Researcher: The target is a winged helix-turn-helix transcriptional regulator from Blautia, possibly a single domain of it.

Target sequence: MLNRKDFLFMKILYKEKCTSYFISMTMREVAAEVGTSKSTVYRSFLKLLEKGLIKKGCLSEKAETYYLTEKGIKTIENGGYEEC

Starting nanobody, numbered sequentially along the chain: QVKLEESGGGLVQAGGSLRLSCAASGRLGENVSFGWFRQTPGKERELVAAINVLRGSIHYADSVKGRFTISRDNAKSTVYLQMNSLKPEDTAVYYCAAADEDTDELYWGPGTQVTVSS

A model of the two together, with the target as the first chain:
Amino acid sequence: MLNRKDFLFMKILYKEKCTSYFISMTMREVAAEVGTSKSTVYRSFLKLLEKGLIKKGCLSEKAETYYLTEKGIKTIENGGYEEC
Amino acid sequence: QVKLEESGGGLVQAGGSLRLSCAASGRLGENVSFGWFRQTPGKERELVAAINVLRGSIHYADSVKGRFTISRDNAKSTVYLQMNSLKPEDTAVYYCAAADEDTDELYWGPGTQVTVSS
């Protein structure tokens, strides 16, 4: 299930409107926005990818980018009250 | 098969305007994004503007905010880029792209040259 950091990272993607292939963020950008390490973001993103909540987007300067899928958007818009 | 074709490029004086059009033919799904990219020789393509059809979200690169406007016409399957207050730095080949968000299929147009003279 999703923990607080998982929701925090998804909320960053949502706030930045990273909800499409062309509008997406790198893990470094997410880490910088939150003030955490890239490795912490990486471990969360592995879970989010597996659950179909995010997808890889358009490469940015050879870096992988990520955005919320429709399932991920619905999770955030439903208030993120789902118990982890 | 989906095909994209840009039009409206050309030569314009600095401070001038152009409107680019991108016509899509073939079947695109309901969850599709369009993007305008530009590329100068020797550099990577850069995103200029993007629009998601289903959610209506719009994004602009910082270098074009306030000068460029992306829009679309549902009835004609056409996406536009209105480019105002053009600068020589805007000179590039402009590409239309479409991504089917459900299938991950990505389509590119052949590009149209925009040249802004000083």
């Amino acid at each position: 299930m999703l923990n607080r950091k998982d929701f925090l990272f998804m909320k960053i993607l949502y706030k930045e409107k990273c909800t499409s292939y062309f509008i997406s963020m790198t893990m470094r950008e997410v880490a910088a926005e939150v003030g955490t390490s890239k490795s912490t973001v990486y471990r969360s993103f592995l879970k989010l990818l597996e659950k179909g909540l995010i997808k890889k987007g358009c490469l940015s300067e050879k870096a992988e980018t990520y955005y919320l899928t429709e399932k991920g958007i619905k999770t955030i818009e439903n208030g993120g009250y789902e118990e982890c | 098969q989906v095909k994209l074709e840009e039009s409206g490029g050309g030569l314009v004086q600095a401070g001038g305007s152009l409107r680019l059009s991108c016509a899509a033919s073939g079947r695109l799904g309901e969850n599709v994004s369009f993007g305008w990219f530009r590329q100068t020789p020797g550099k990577e393509r850069e995103l200029v503007a993007a629009i998601n059809v289903l959610r209506g979200s719009i994004h602009y690169a910082d270098s074009v905010k306030g000068r460029f406007t992306i829009s679309r016409d549902n009835a004609k399957s056409t996406v536009y880029l209105q480019m105002n207050s053009l600068k020589p730095e805007d000179t590039a080949v402009y590409y239309c792209a479409a991504a089917d968000e459900d299938t991950d299929e990505l389509y590119w147009g052949p590009g149209t040259q925009v040249t802004v003279s000083s």

Modeller: All structures and binding effects here are predictions drawn from modelled interfaces, not measurements.

Researcher: Might the mutant with N to H at position 52 be expected to bind the target more poorly?

Modeller: No; predicted binding is similar. In the binder's CDR2, N52 only grazes the target's S20, while histidine rests against it. That closer fit brings no clear benefit, so N52 stays.

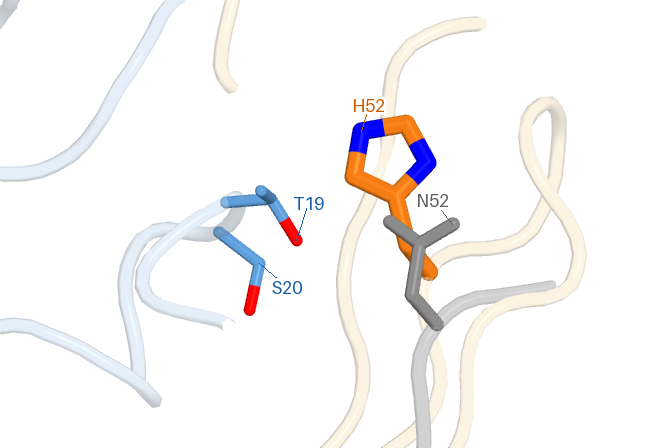
N to H at position 52 near target T19 and S20, with the old side chain gray, the new one orange and target residues blue. Dashes in these pictures mark polar contacts in a single prediction; the text follows the consensus of the predictions, so the two can differ.

Researcher: With A to V at position 98, is binding tightened or loosened?

Modeller: Seemingly neither, in the prediction. Both residues at this CDR3 position merely brush the target's F22, so the extra methyl groups probably add little. The edit is dropped.

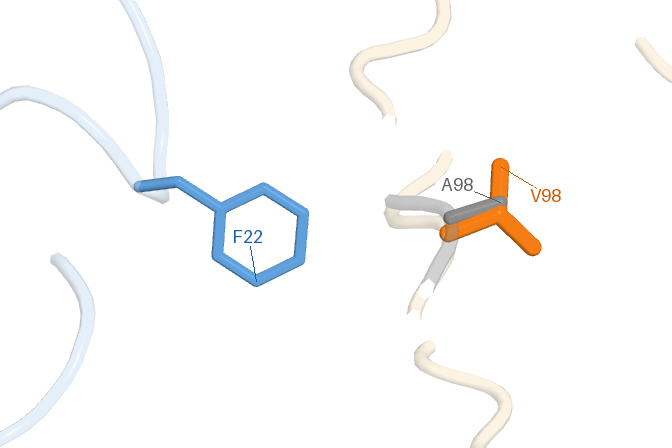
A to V at position 98, with target F22.

Researcher: After A to L at position 50, does the binder bind more or less avidly?

Modeller: Less avidly, the model suggests. A50, in CDR2, sits against the target's I23, and the leucine mutant has no reliable placement on the target. I infer that this hydrophobic spot suits a small side chain. Alanine stays.

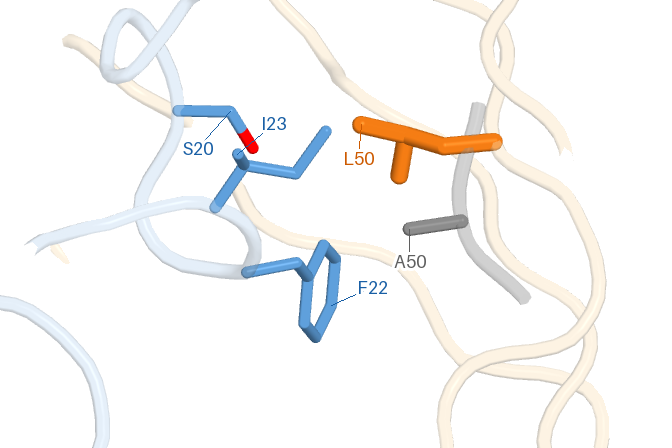
A to L at position 50, with target S20, F22 and I23.

Researcher: Should we expect poorer binding from E to W at position 101 together with L to Y at position 106?

Modeller: Yes, poorer binding is expected. In CDR3, E101 hydrogen-bonds to the target's Y67 and Y21 backbone, and its own backbone bonds to the target's K55. L106 lies against the target's Y21 and F22. The mutant's binding mode is uncertain. Losing the carboxylate or adding bulky rings could be responsible, but the edits can't be separated, and neither is kept.

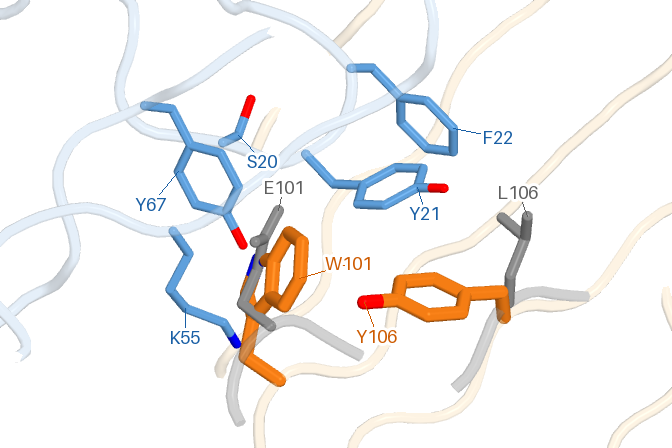
E to W at position 101 and L to Y at position 106, overlaid on the parent's pose, with target S20, Y21, F22, K55 and Y67.

Researcher: Does L to M at position 106 tighten or loosen binding?

Modeller: It is predicted to loosen it. Leucine touches the target's Y21 and F22 rings, and with methionine the complex can't be modelled with confidence. The contacts don't explain why so mild an edit costs anything. The parent sequence stands.

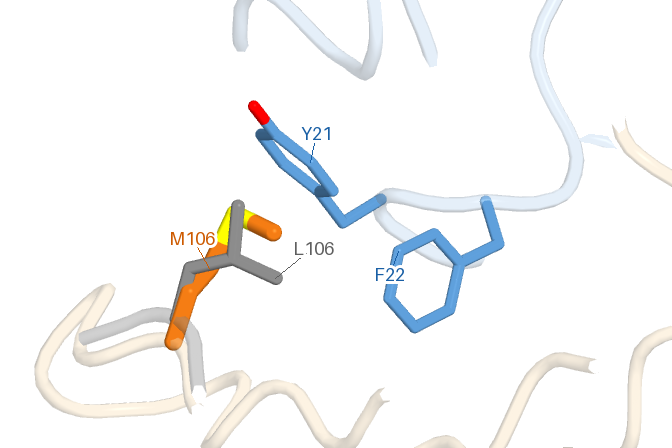
L to M at position 106, with target Y21 and F22.

Researcher: After L to K at position 106, is binding more or less avid?

Modeller: More avid, by the prediction. Lysine gives up the target's F22 but stays against Y21, and the binder's N52 settles onto the target's S20. Lysine's long stem can lie along a ring while its charge stays in water, which may suit this spot, though no new salt bridge appears. This mutant becomes the parent sequence.

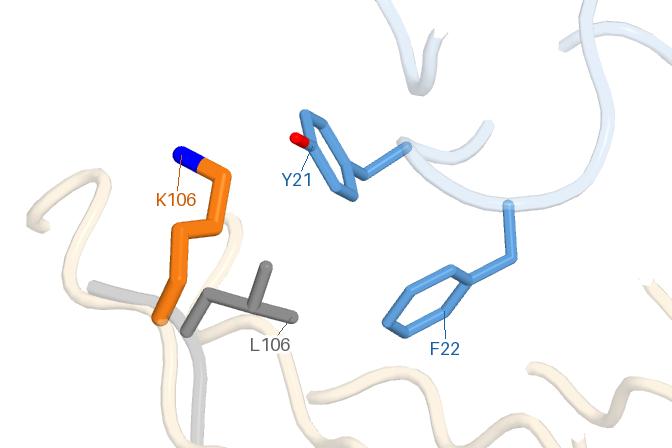
L to K at position 106, with target Y21 and F22.

Researcher: Might A to V at position 99, with E to L at position 101, bind more poorly?

Modeller: Yes, that is the prediction. In CDR3, valine keeps alanine's contacts with the target's Y21 and F22. Leucine touches the target's S20 and Y67 and keeps the backbone bond to K55, but loses glutamate's hydrogen bonds to Y21 and Y67.

Elsewhere, the binder's S33 and N52 gain hydrogen bonds and L54 meets the target's E70, while the binder's F37 leaves the target's C58. The lost glutamate bonds are a plausible cause, though valine may contribute. Both edits are dropped.

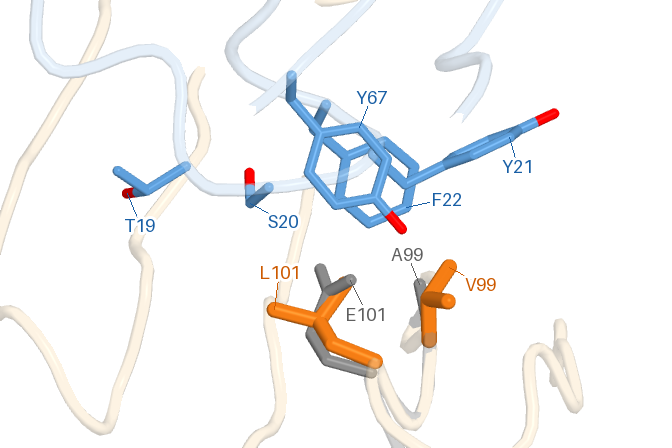
A to V at position 99 and E to L at position 101, with target T19, S20, Y21, F22 and Y67.

Researcher: With F to Y at position 34 and L to K at position 54, is binding tightened or loosened?

Modeller: Tightened, by the look of the model. Position 34, in CDR1, hardly reaches the target's F22 with either ring. In CDR2, L54 only skims E70 on a target helix, whereas lysine forms a salt bridge with it. That charge pairing is the likelier explanation, although the edits aren't isolated. Both join the parent sequence.

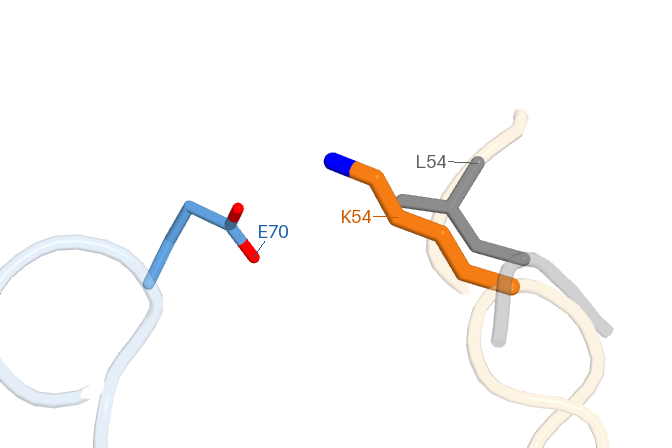
L to K at position 54, with target E70.

Researcher: After G to I at position 35, does the binder bind more or less avidly?

Modeller: Much less avidly, the prediction says. G35, in CDR1, lies just within reach of the target's F22, and the isoleucine mutant finds no convincing fit. Having no side chain, glycine probably leaves space for that ring, so it stays.

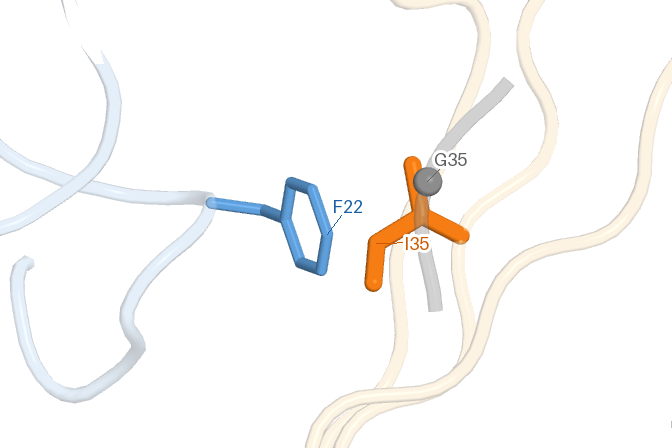
G to I at position 35, with target F22.

Researcher: Would R to W at position 55 be expected to weaken binding?

Modeller: Yes, weaker binding is expected. The binder's R55, in CDR2, forms salt bridges with the target's E70 and E77 and leans on I73. Tryptophan touches E70 and I73 but has no charge to pair with the acids, which likely explains the loss. Arginine stays.

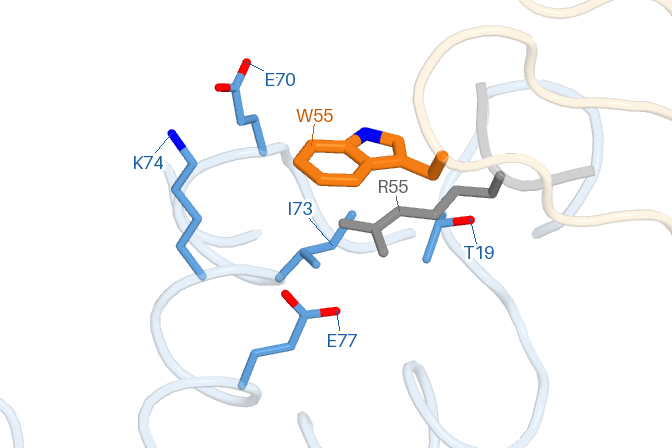
R to W at position 55, with target T19, E70, I73, K74 and E77.

Researcher: Does Y to W at position 34 tighten or loosen binding?

Modeller: Apparently neither; computed binding is about the same. Tryptophan makes only glancing contact with the target's F22, as tyrosine does, so ring size seems unimportant here. The parent sequence keeps Y34.

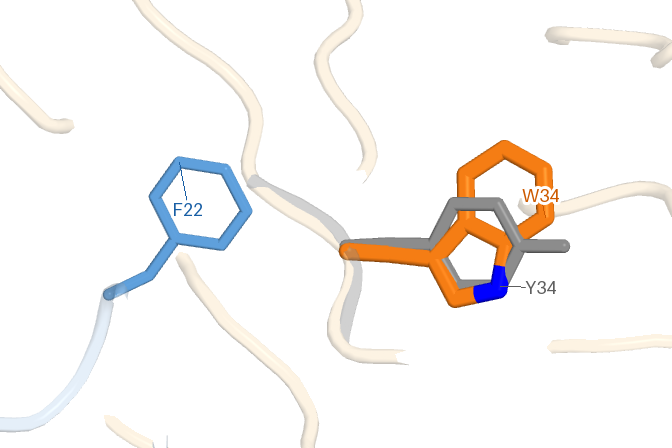
Y to W at position 34, with target F22.

Researcher: After A to Y at position 97, is binding more or less avid?

Modeller: It is predicted to be far less avid. A97, at the base of CDR3, sits directly against the target's F22, and the tyrosine mutant has no dependable pose. Its ring presumably competes for the space F22 occupies. The edit is dropped.

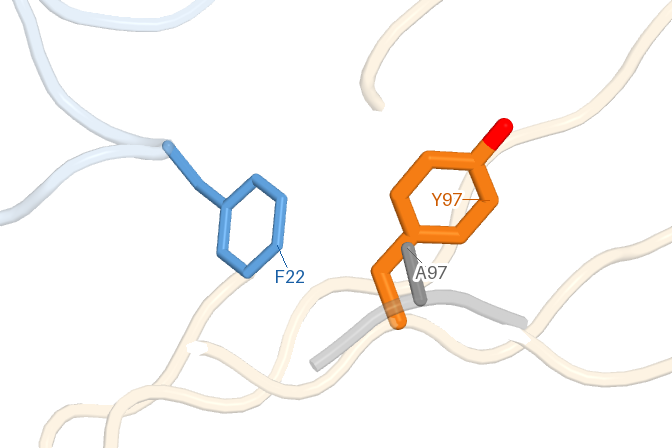
A to Y at position 97, with target F22.

Researcher: Might S to Y at position 57, together with A to L at position 99, bind more poorly?

Modeller: Yes, far poorer binding is expected. S57, in CDR2, touches the target's K17, and A99 nestles against the target's Y21 and F22. With both enlarged, the model can't place the binder confidently. Crowding is plausible, but this mutant alone can't say where. Neither edit is kept.

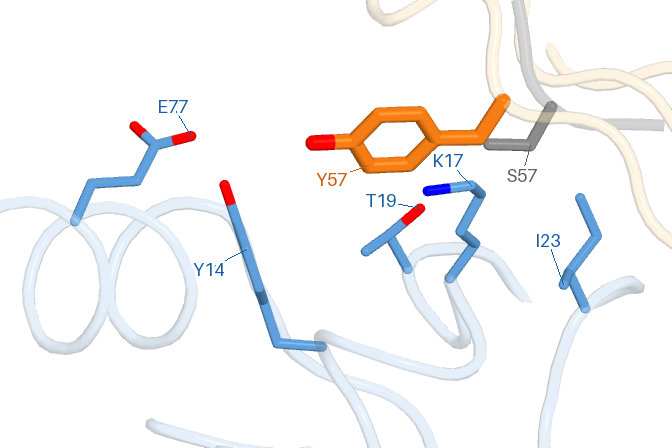
S to Y at position 57, with target Y14, K17, T19, I23 and E77.

Researcher: With A to F at position 50, is binding tightened or loosened?

Modeller: Loosened, according to the model. Phenylalanine keeps the target's F22 and I23, both touched by alanine in this parent sequence, and adds S20. The binder's S33, E44 and L47 gain contacts, but E44 loses its salt bridge to the target's K62, F37 leaves the target's C58, and N52 leaves S20. As with leucine, bulk seems to disturb the fit, so A50 stays.

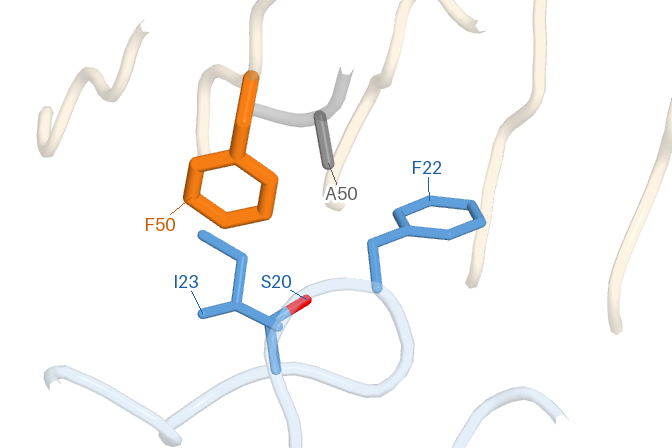
A to F at position 50, with target S20, F22 and I23.

Researcher: After R to M at position 55, does the binder bind more or less avidly?

Modeller: Less avidly, it seems from the prediction. Methionine still touches the target's I73, but the salt bridges to E70 and E77 vanish, and a new hydrogen bond from the binder's S57 to the target's T19 doesn't compensate. Like tryptophan, it suggests the positive charge matters. R55 stays.

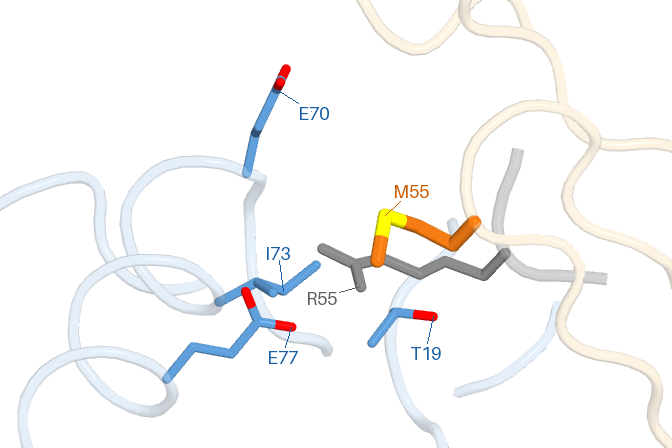
R to M at position 55, with target T19, E70, I73 and E77.

Researcher: Might S to Y at position 57, on its own, be expected to bind more poorly?

Modeller: No; it is expected to bind better. Tyrosine keeps serine's contact with the target's K17, perhaps offering the lysine a broader surface, and the binder's N52 gains a hydrogen bond to the target's T19. This points to leucine at position 99 as the trouble in the earlier pair. Y57 joins the parent sequence.

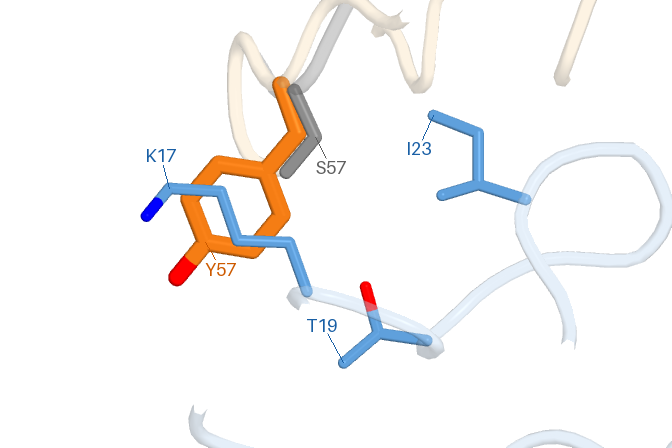
S to Y at position 57, with target K17, T19 and I23.

Researcher: With K to N at position 54 and A to K at position 97, is binding tightened or loosened?

Modeller: Loosened, as modelled. Asparagine loses the salt bridge to the target's E70 and makes no lasting contact. K97 keeps alanine's contact with the target's F22 and also touches and hydrogen-bonds to Y21, while the binder's E101 no longer lies against Y21. Either the lost charge pair or crowding could be responsible, and both edits are dropped.

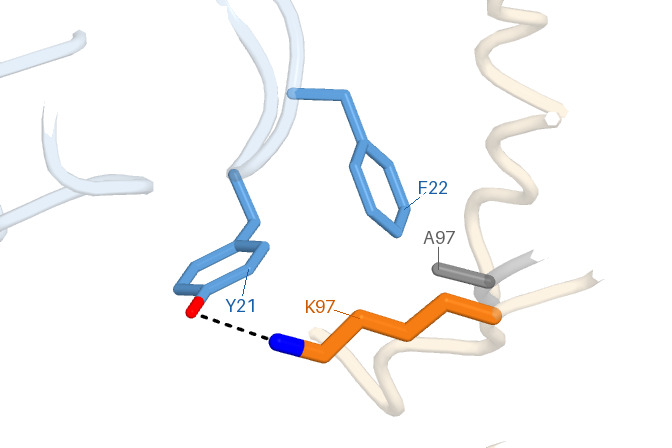
A to K at position 97, with target Y21 and F22.

Researcher: Which design comes out best overall?

Modeller: The one carrying F to Y at position 34, L to K at position 54, S to Y at position 57 and L to K at position 106. It is predicted to bind far better than the start, with moderate confidence in the interface.

Final sequence: QVKLEESGGGLVQAGGSLRLSCAASGRLGENVSYGWFRQTPGKERELVAAINVKRGYIHYADSVKGRFTISRDNAKSTVYLQMNSLKPEDTAVYYCAAADEDTDEKYWGPGTQVTVSS

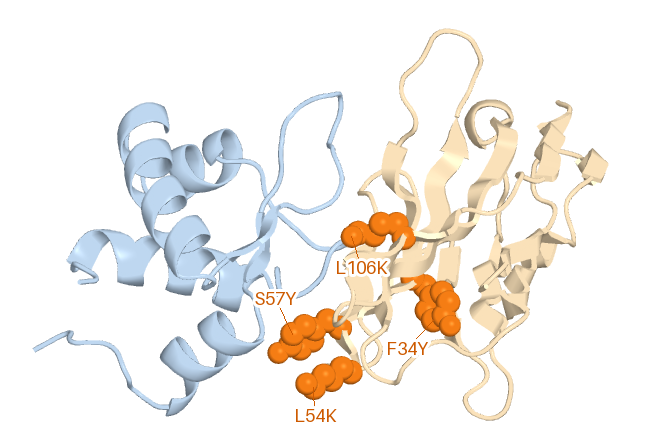
The whole final complex, with the target pale blue, the binder pale orange and side chains that differ from the start as orange spheres.

Researcher: What does this target want from a binder?

Modeller: The predictions favor room for the target's Y21, F22 and I23. That means small residues at binder positions 35, 50, 97 and 99, with S33, F37 and H59 completing the cradle. They also favor positive side chains at 54 and 55, facing the target's E70 and E77.

The preferred design keeps E101 for hydrogen bonds to the target's Y21 and Y67, and the acids E44 and D104 opposite the target's K62 and K55. Tyrosine at 57 against the target's K17 is favored, as is lysine at 106 against Y21. Positions 34, 52 and 98 tolerate the modest edits tried.

The predictions argue against adding bulk around the target's F22 and trading charged or hydrogen-bonding side chains for hydrophobic ones, even when new contacts appear.